Biochemist: The target is a carboxymuconolactone decarboxylase-like domain-containing protein from Alteromonadales.

Target sequence: MTNFDYHTPETASDVAASILSNIQDNVGFIPNIFALVAESECALQGLVALNSAFNASSFSAQEQQIILLATSTTNECVYCVAGHTAFSQNLDISNKIIKDMRDQQPTEIESFNVLANTVRQLIQGKGRVSSELIKHFFNAGFSKAQFLELVMGICVKTFTNYVSNSLSVELDDAFKPYTWQRPSDTRQQVA

Starting minibinder: QKIPLKEFREFMVKFKRYLLEELGMTFNEANPLQAAAENLYFAAQKGDEEAYRILRAMIEALQ

In silico complex, binder last:
Amino acid sequence: MTNFDYHTPETASDVAASILSNIQDNVGFIPNIFALVAESECALQGLVALNSAFNASSFSAQEQQIILLATSTTNECVYCVAGHTAFSQNLDISNKIIKDMRDQQPTEIESFNVLANTVRQLIQGKGRVSSELIKHFFNAGFSKAQFLELVMGICVKTFTNYVSNSLSVELDDAFKPYTWQRPSDTRQQVA
Amino acid sequence: QKIPLKEFREFMVKFKRYLLEELGMTFNEANPLQAAAENLYFAAQKGDEEAYRILRAMIEALQ
């Protein structure tokens, strides 16, 4: 793979360094995905702006992790699944639910199933979904605004999924306990 | 005995807004409190009477 740099506030442009410093203050370290995206000031600015908008969405903190985790499993991003596993544990999402989401299986909380399935169908269909799926989303108690916010969450997480999938971003120490094997890789091993 | 899903979702929107806008919390500060309210809801729906009482009081306080 082409080697990309993991930037620090000392190596990045002034604007990117400020963004990385804020991430460090809020997270406790600079996740490698942001450090690598900092090669482009405008890419880092766009990613952080969209991520902040999704964080401010009407979804709860746990619902946000379900959306981001489901996006990451569907796009088969090893890095992002590990990261959102760690964040989900920090939000007291049960290990059973986390395992169900990582395995792309139904879980005991039906609203989480609706979110995860809506995410999967949107990605797999390249944005085309049946009216029945959309109706089911509303019947589960989610709003029209939340459908658009869910699409925004897919887009921001797909950004980092694509960066990591294409550039093989290294797992941060904090994420290493939560490694995840792509289902497509597992099928190759079994076959 | 149970909290209707629609009532809980309306509460969570108000609660998130309250934490972020009225109390000025960061996402990092607000997120654990939102998760706690969600876990109270799941427990209450499984028949935990103390979880129901606590969550009902929180909903009433935010009306």

Structural biologist: All the structures and binding effects we discuss are predicted, and none is measured.

Biochemist: The first step pairs E38->Q with F42->Q in the binder's second helix. What happens?

Structural biologist: The pair ranks far lower. In the starting design, E38 hydrogen-bonds to the target's S60 and the backbone of Q62, while F42 packs against target I109 and F112. The variant has no reliable docked position. Losing a charged acceptor or a hydrophobic ring could each be responsible.

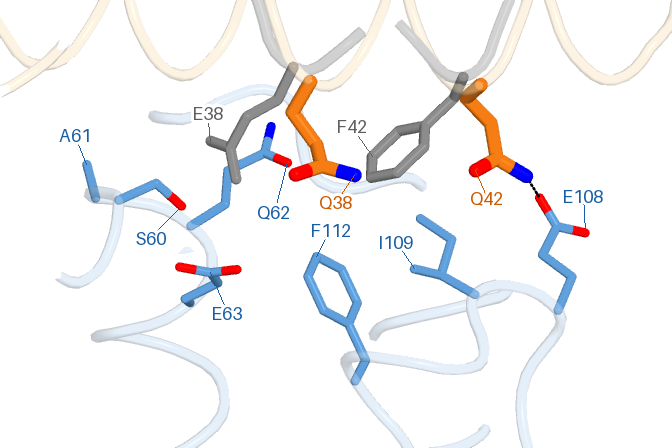
Binder mutations E38->Q and F42->Q near target S60, Q62, I109 and F112, with old side chains gray, new ones orange and target residues blue. These views use one predicted model apiece and draw its polar contacts as dashes; the text follows the consensus of the predictions, so the two can differ.

Biochemist: What about P32->S, Q34->L and F42->H, all in that helix?

Structural biologist: They are expected to hurt badly. Binder P32 only grazes target L91, but Q34 hydrogen-bonds to the backbone of target A61, which leucine's side chain cannot do. Histidine is also more polar than the phenylalanine it replaces. The variant's placement is too uncertain to show which matters.

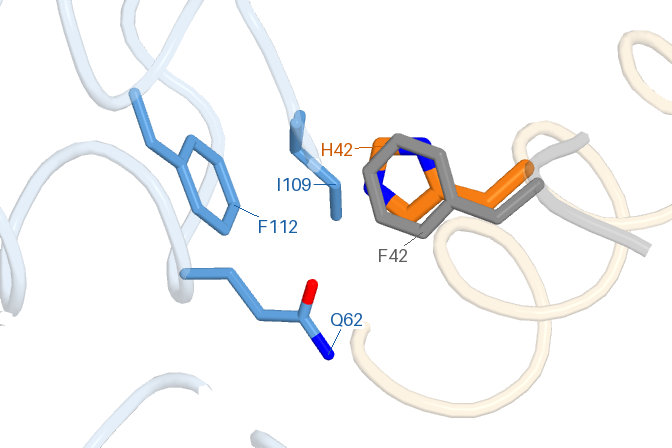
Binder F42->H beside target Q62, I109 and F112.

Biochemist: And R9->H, in the first helix?

Structural biologist: It ranks lower. Binder R9 forms a salt bridge with target E63 and lies against G141 and F142. Histidine still touches F142 but offers E63 a hydrogen bond instead, and binder N39 loses its bond to the backbone of target D92. A long, positive side chain seems better suited to that glutamate.

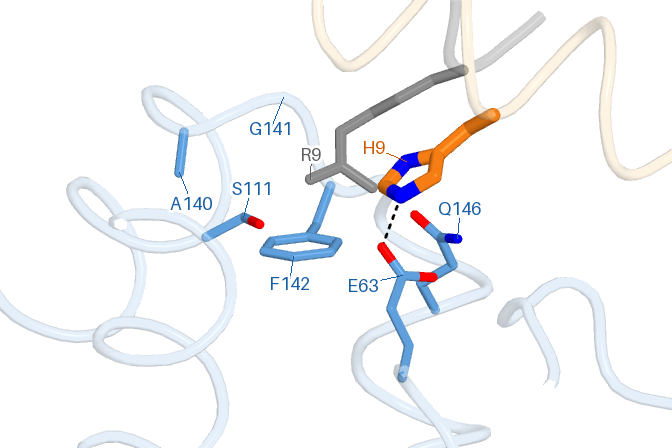
Binder R9->H near target E63, G141 and F142.

Biochemist: How does N28->F, early in the second helix, compare?

Structural biologist: This mutation is expected to help, and becomes the baseline. The asparagine hydrogen-bonds to the backbone of target N26, whereas the ring packs against both N26 and V27. Binder R9 also gains a bond to the backbone of target A140. Covering more surface may outweigh the lost hydrogen bond.

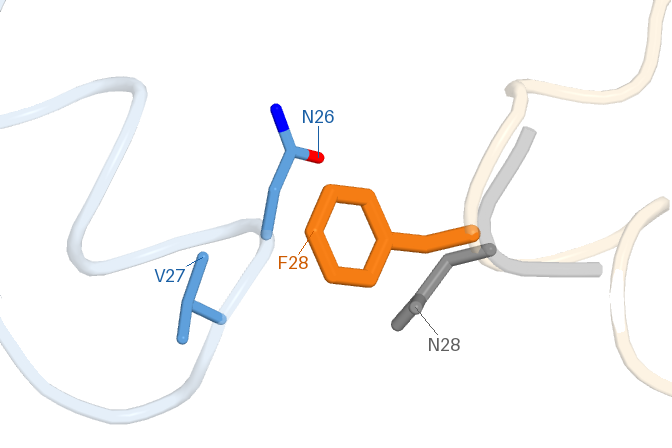
Binder N28->F beside target N26 and V27.

Biochemist: The next step combines L5->Q and V13->N in the first helix with F28->Y.

Structural biologist: That ranks higher, so all three carry forward. Binder Q5 hydrogen-bonds to the backbone of target A140, which leucine only brushed, while R9 gives up its bond there. Position 13 still just skims target S58, and tyrosine keeps the packing on target N26 and V27. The backbone of binder A35 gains a bond to target Q62. No one mutation can take the credit.

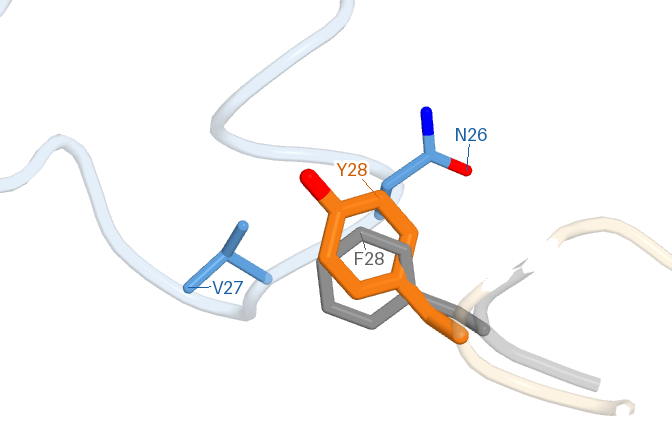
Binder F28->Y beside target N26 and V27.

Biochemist: What comes of M25->L, in a loop, with I54->E in the third helix?

Structural biologist: They are expected to help, and both join the baseline. Neither position touches the target consistently, before or after, so the contacts don't explain the gain. An effect on the binder's own fold is possible.

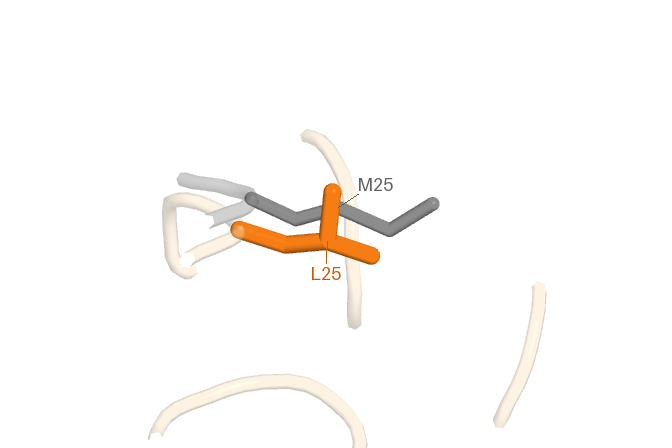
Binder M25->L, with no target residue close enough to be drawn.

Biochemist: And changing position 13 again, with N13->I?

Structural biologist: The design ranks higher, and I13 is kept. Both side chains make only glancing contact with target S58, though binder Q34 regains its bond to the backbone of target A61. Isoleucine generally suits a helix better than asparagine, so the benefit may be indirect.

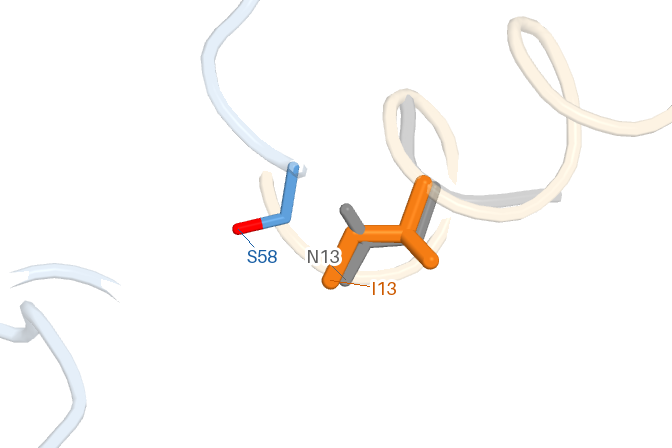
Binder N13->I near target S58.

Biochemist: How does F27->H, in the second helix, fare?

Structural biologist: It is expected to hurt. Binder F27 rests on target N55 and A56. Histidine keeps both contacts and adds a hydrogen bond to the N55 backbone, but binder E38 now sits near the like charge of target E63. The extra bond may not repay the cost of burying a more polar ring.

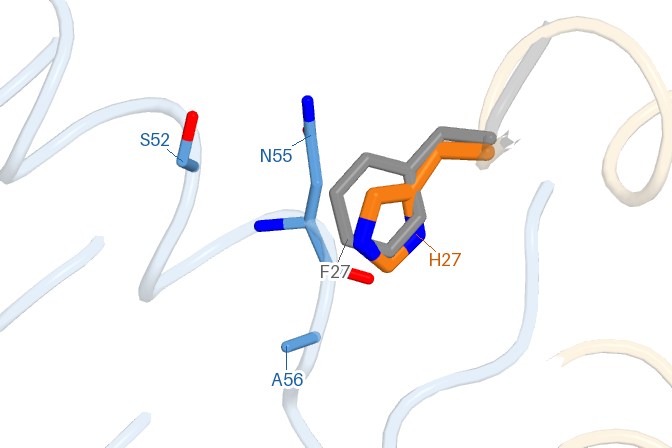
Binder F27->H near target S52, N55 and A56.

Biochemist: Suppose the second helix takes Q34->M and E38->L.

Structural biologist: That variant ranks far below the baseline. The original side chains hydrogen-bond to target S60 and the backbones of A61 and Q62. Their hydrophobic replacements cannot supply that network, which plausibly explains why no dependable binding arrangement emerges.

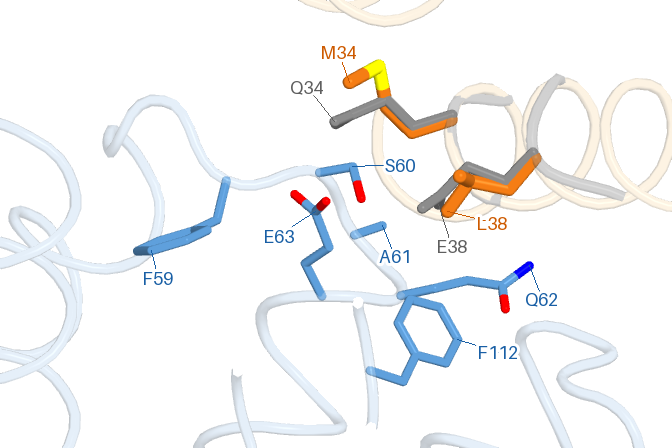
Binder Q34->M and E38->L, laid onto the baseline's pose, near target S60, A61 and Q62.

Biochemist: What about I13->L with Q34->Y?

Structural biologist: The expected harm is large, and the variant cannot be placed with confidence. Binder I13 hardly reaches target S58, whereas Q34 both touches and hydrogen-bonds to target A61. I suspect the bulky tyrosine cannot reproduce that fit, but this step doesn't isolate it.

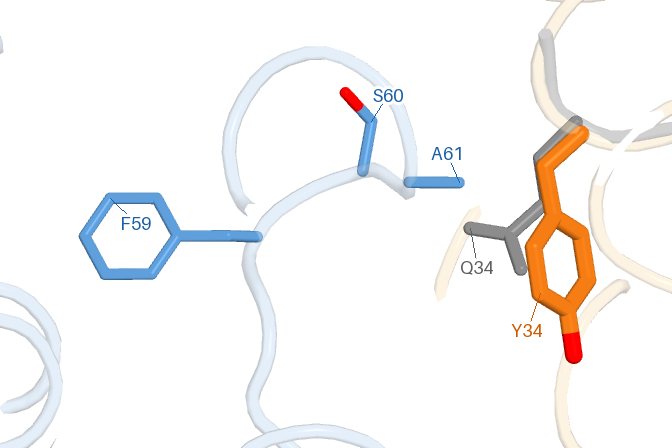
Binder Q34->Y near target F59, S60 and A61.

Biochemist: Now take T26->K in the binder's loop, plus P32->G and F42->M.

Structural biologist: Together they rank much lower. Binder position 26 only skims the target's N26 either way. P32 packs on target L91 in this baseline, and glycine largely loses that contact. Methionine reaches target I109 but not F112, and binder Y28 slips off target V27. Thinner hydrophobic packing is a likely cause, and glycine may also loosen the helix.

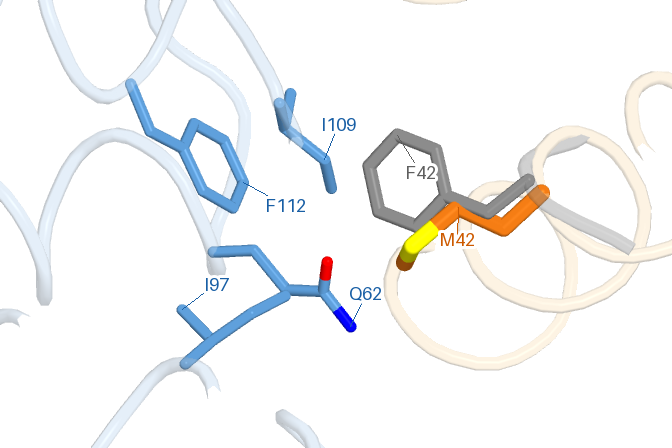
Binder F42->M near target I109 and F112.

Biochemist: What do E38->N and F42->W do?

Structural biologist: They are expected to hurt considerably. The shorter asparagine still touches target Q62 but loses both of glutamate's hydrogen bonds. Tryptophan, despite its size, keeps only target I109 and misses F112. Binder P32, A35 and N39 each lose a contact too, suggesting that the helix sits less snugly.

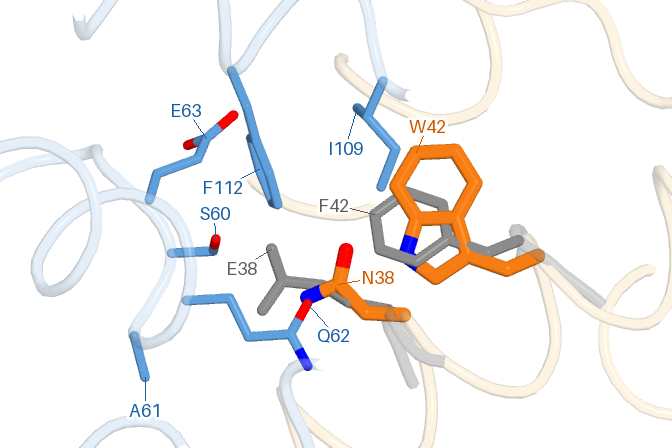
Binder E38->N and F42->W near target S60, Q62, I109 and F112.

Biochemist: And E38->R alone?

Structural biologist: It ranks far lower, with no trustworthy docked structure. Arginine might look attractive with target E63 nearby, but it is bulkier and donates hydrogen bonds where glutamate accepts them. The target's S60 and Q62 backbone appear to need an acceptor more than E63 needs another positive partner.

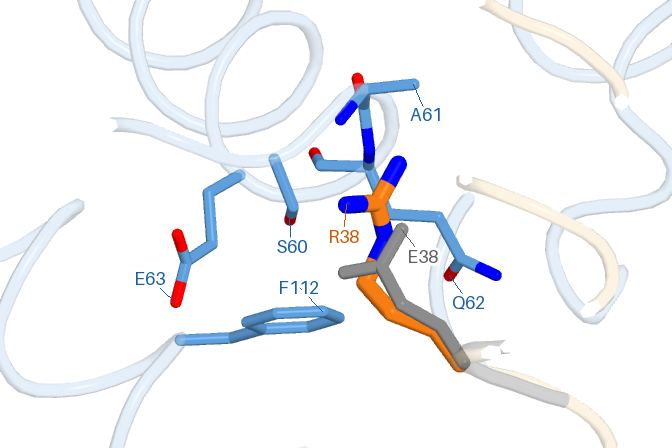
Binder E38->R, laid onto the baseline's pose, near target S60, Q62 and E63.

Biochemist: How about A35->W with N39->H, also in the second helix?

Structural biologist: Those are expected to hurt severely. Binder A35 nestles against target L91 with its backbone bonded to Q62, while N39 hydrogen-bonds to target Q62 and the D92 backbone. The variant's position is unresolved, but two larger rings could well crowd this close approach.

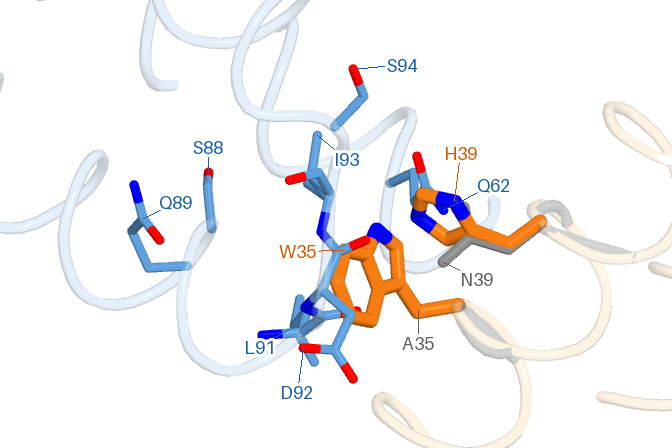
Binder A35->W and N39->H, laid onto the baseline's pose, near target Q62, L91 and D92.

Biochemist: What is the result of F27->V, P32->L and N39->L?

Structural biologist: The trio ranks much lower and yields no convincing complex. Valine offers less surface to target N55 and A56, leucine at 32 changes the shape facing target L91, and leucine at 39 cannot make asparagine's hydrogen bonds. Any of these could contribute.

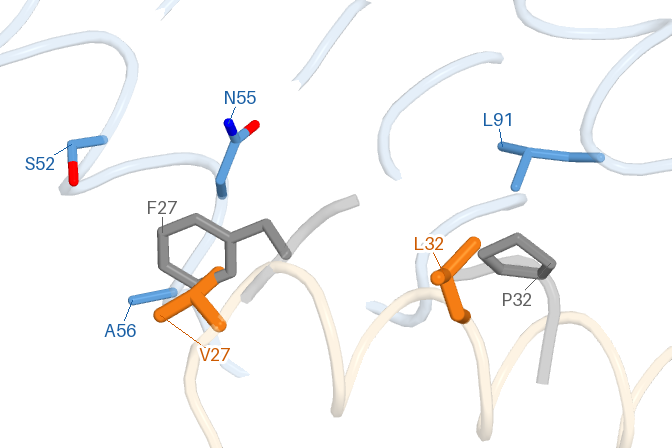
Binder F27->V and P32->L near target N55, A56 and L91.

Biochemist: And restoring methionine with L25->M, alongside Y28->R?

Structural biologist: That ranks about level, so the baseline stays. Binder position 25 still has no lasting target contact. Arginine keeps the packing on target N26 and trades V27 for a bond to the D25 backbone, while binder P32 and A35 each lose a contact. Gains and losses may cancel, so an aromatic ring at 28 does not look essential.

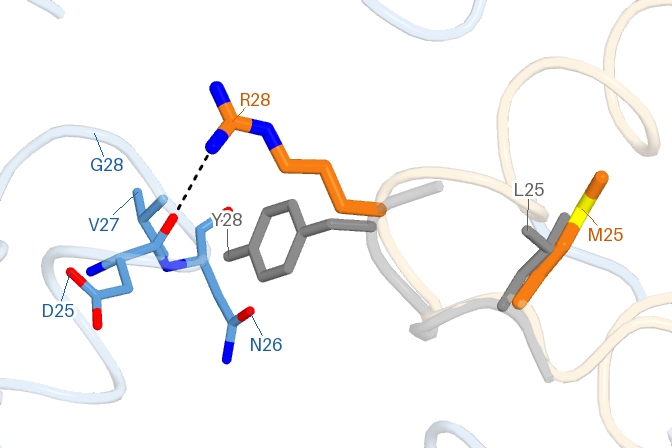
Binder Y28->R and L25->M near target D25, N26 and V27.

Biochemist: What does Q34->L do by itself?

Structural biologist: It is expected to hurt greatly. Leucine loses the hydrogen bond to target A61 and scarcely touches that residue. Binder E38 also loses its bond to the backbone of target Q62 and lies near the like-charged E63. Glutamine seems to hold the neighboring network in place as well as making its own bond.

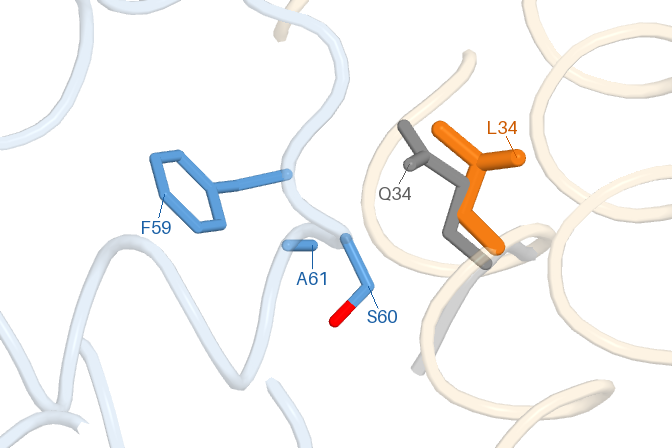
Binder Q34->L near target F59, S60 and A61.

Biochemist: Which design comes out best overall?

Structural biologist: The baseline reached with N13->I. It differs from the start by L5->Q, V13->I, M25->L, N28->Y and I54->E, ranks far higher, and has a confidently predicted interface.

Final minibinder: QKIPQKEFREFMIKFKRYLLEELGLTFYEANPLQAAAENLYFAAQKGDEEAYRELRAMIEALQ

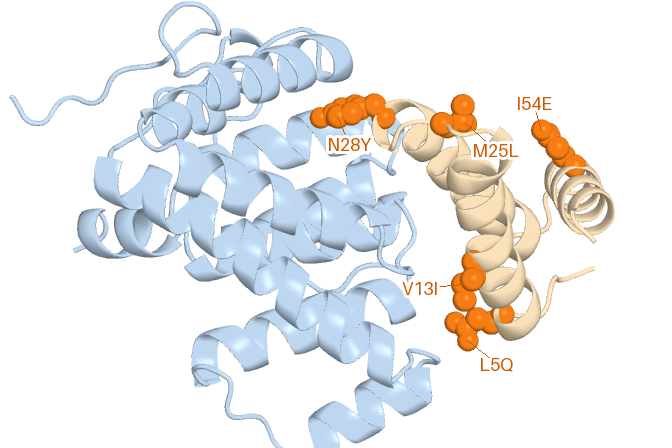
The final complex, with the target pale blue, the binder pale orange and side chains that differ from the start as orange spheres.

Biochemist: So what does this target want from a binder?

Structural biologist: The predictions favor a polar center on the binder's second helix: glutamine at 34 and glutamate at 38, hydrogen-bonded to the target's S60 to Q62 stretch. Single mutations support both. Beside them, compact A35 and P32 meet target L91, N39 bonds to target Q62 and D92, and F42 covers target I109 and F112, though those four only change in combinations.

Farther out, they favor phenylalanine at 27 against target N55 and A56, a large side chain such as tyrosine at 28 against target N26 and V27, and arginine at 9 for target E63. Binder K16 bonds to the backbones of target N55, S57 and F59, and K46 forms a salt bridge with target E108, but neither is varied.

The changes to avoid are hydrophobic replacements at 34, a charge reversal at 38, histidine at 9 or 27 and, less certainly, added bulk at 35 and 39 or loss of phenylalanine at 42. The predicted gains come from the edges of the interface and beyond, with the central side chains left intact.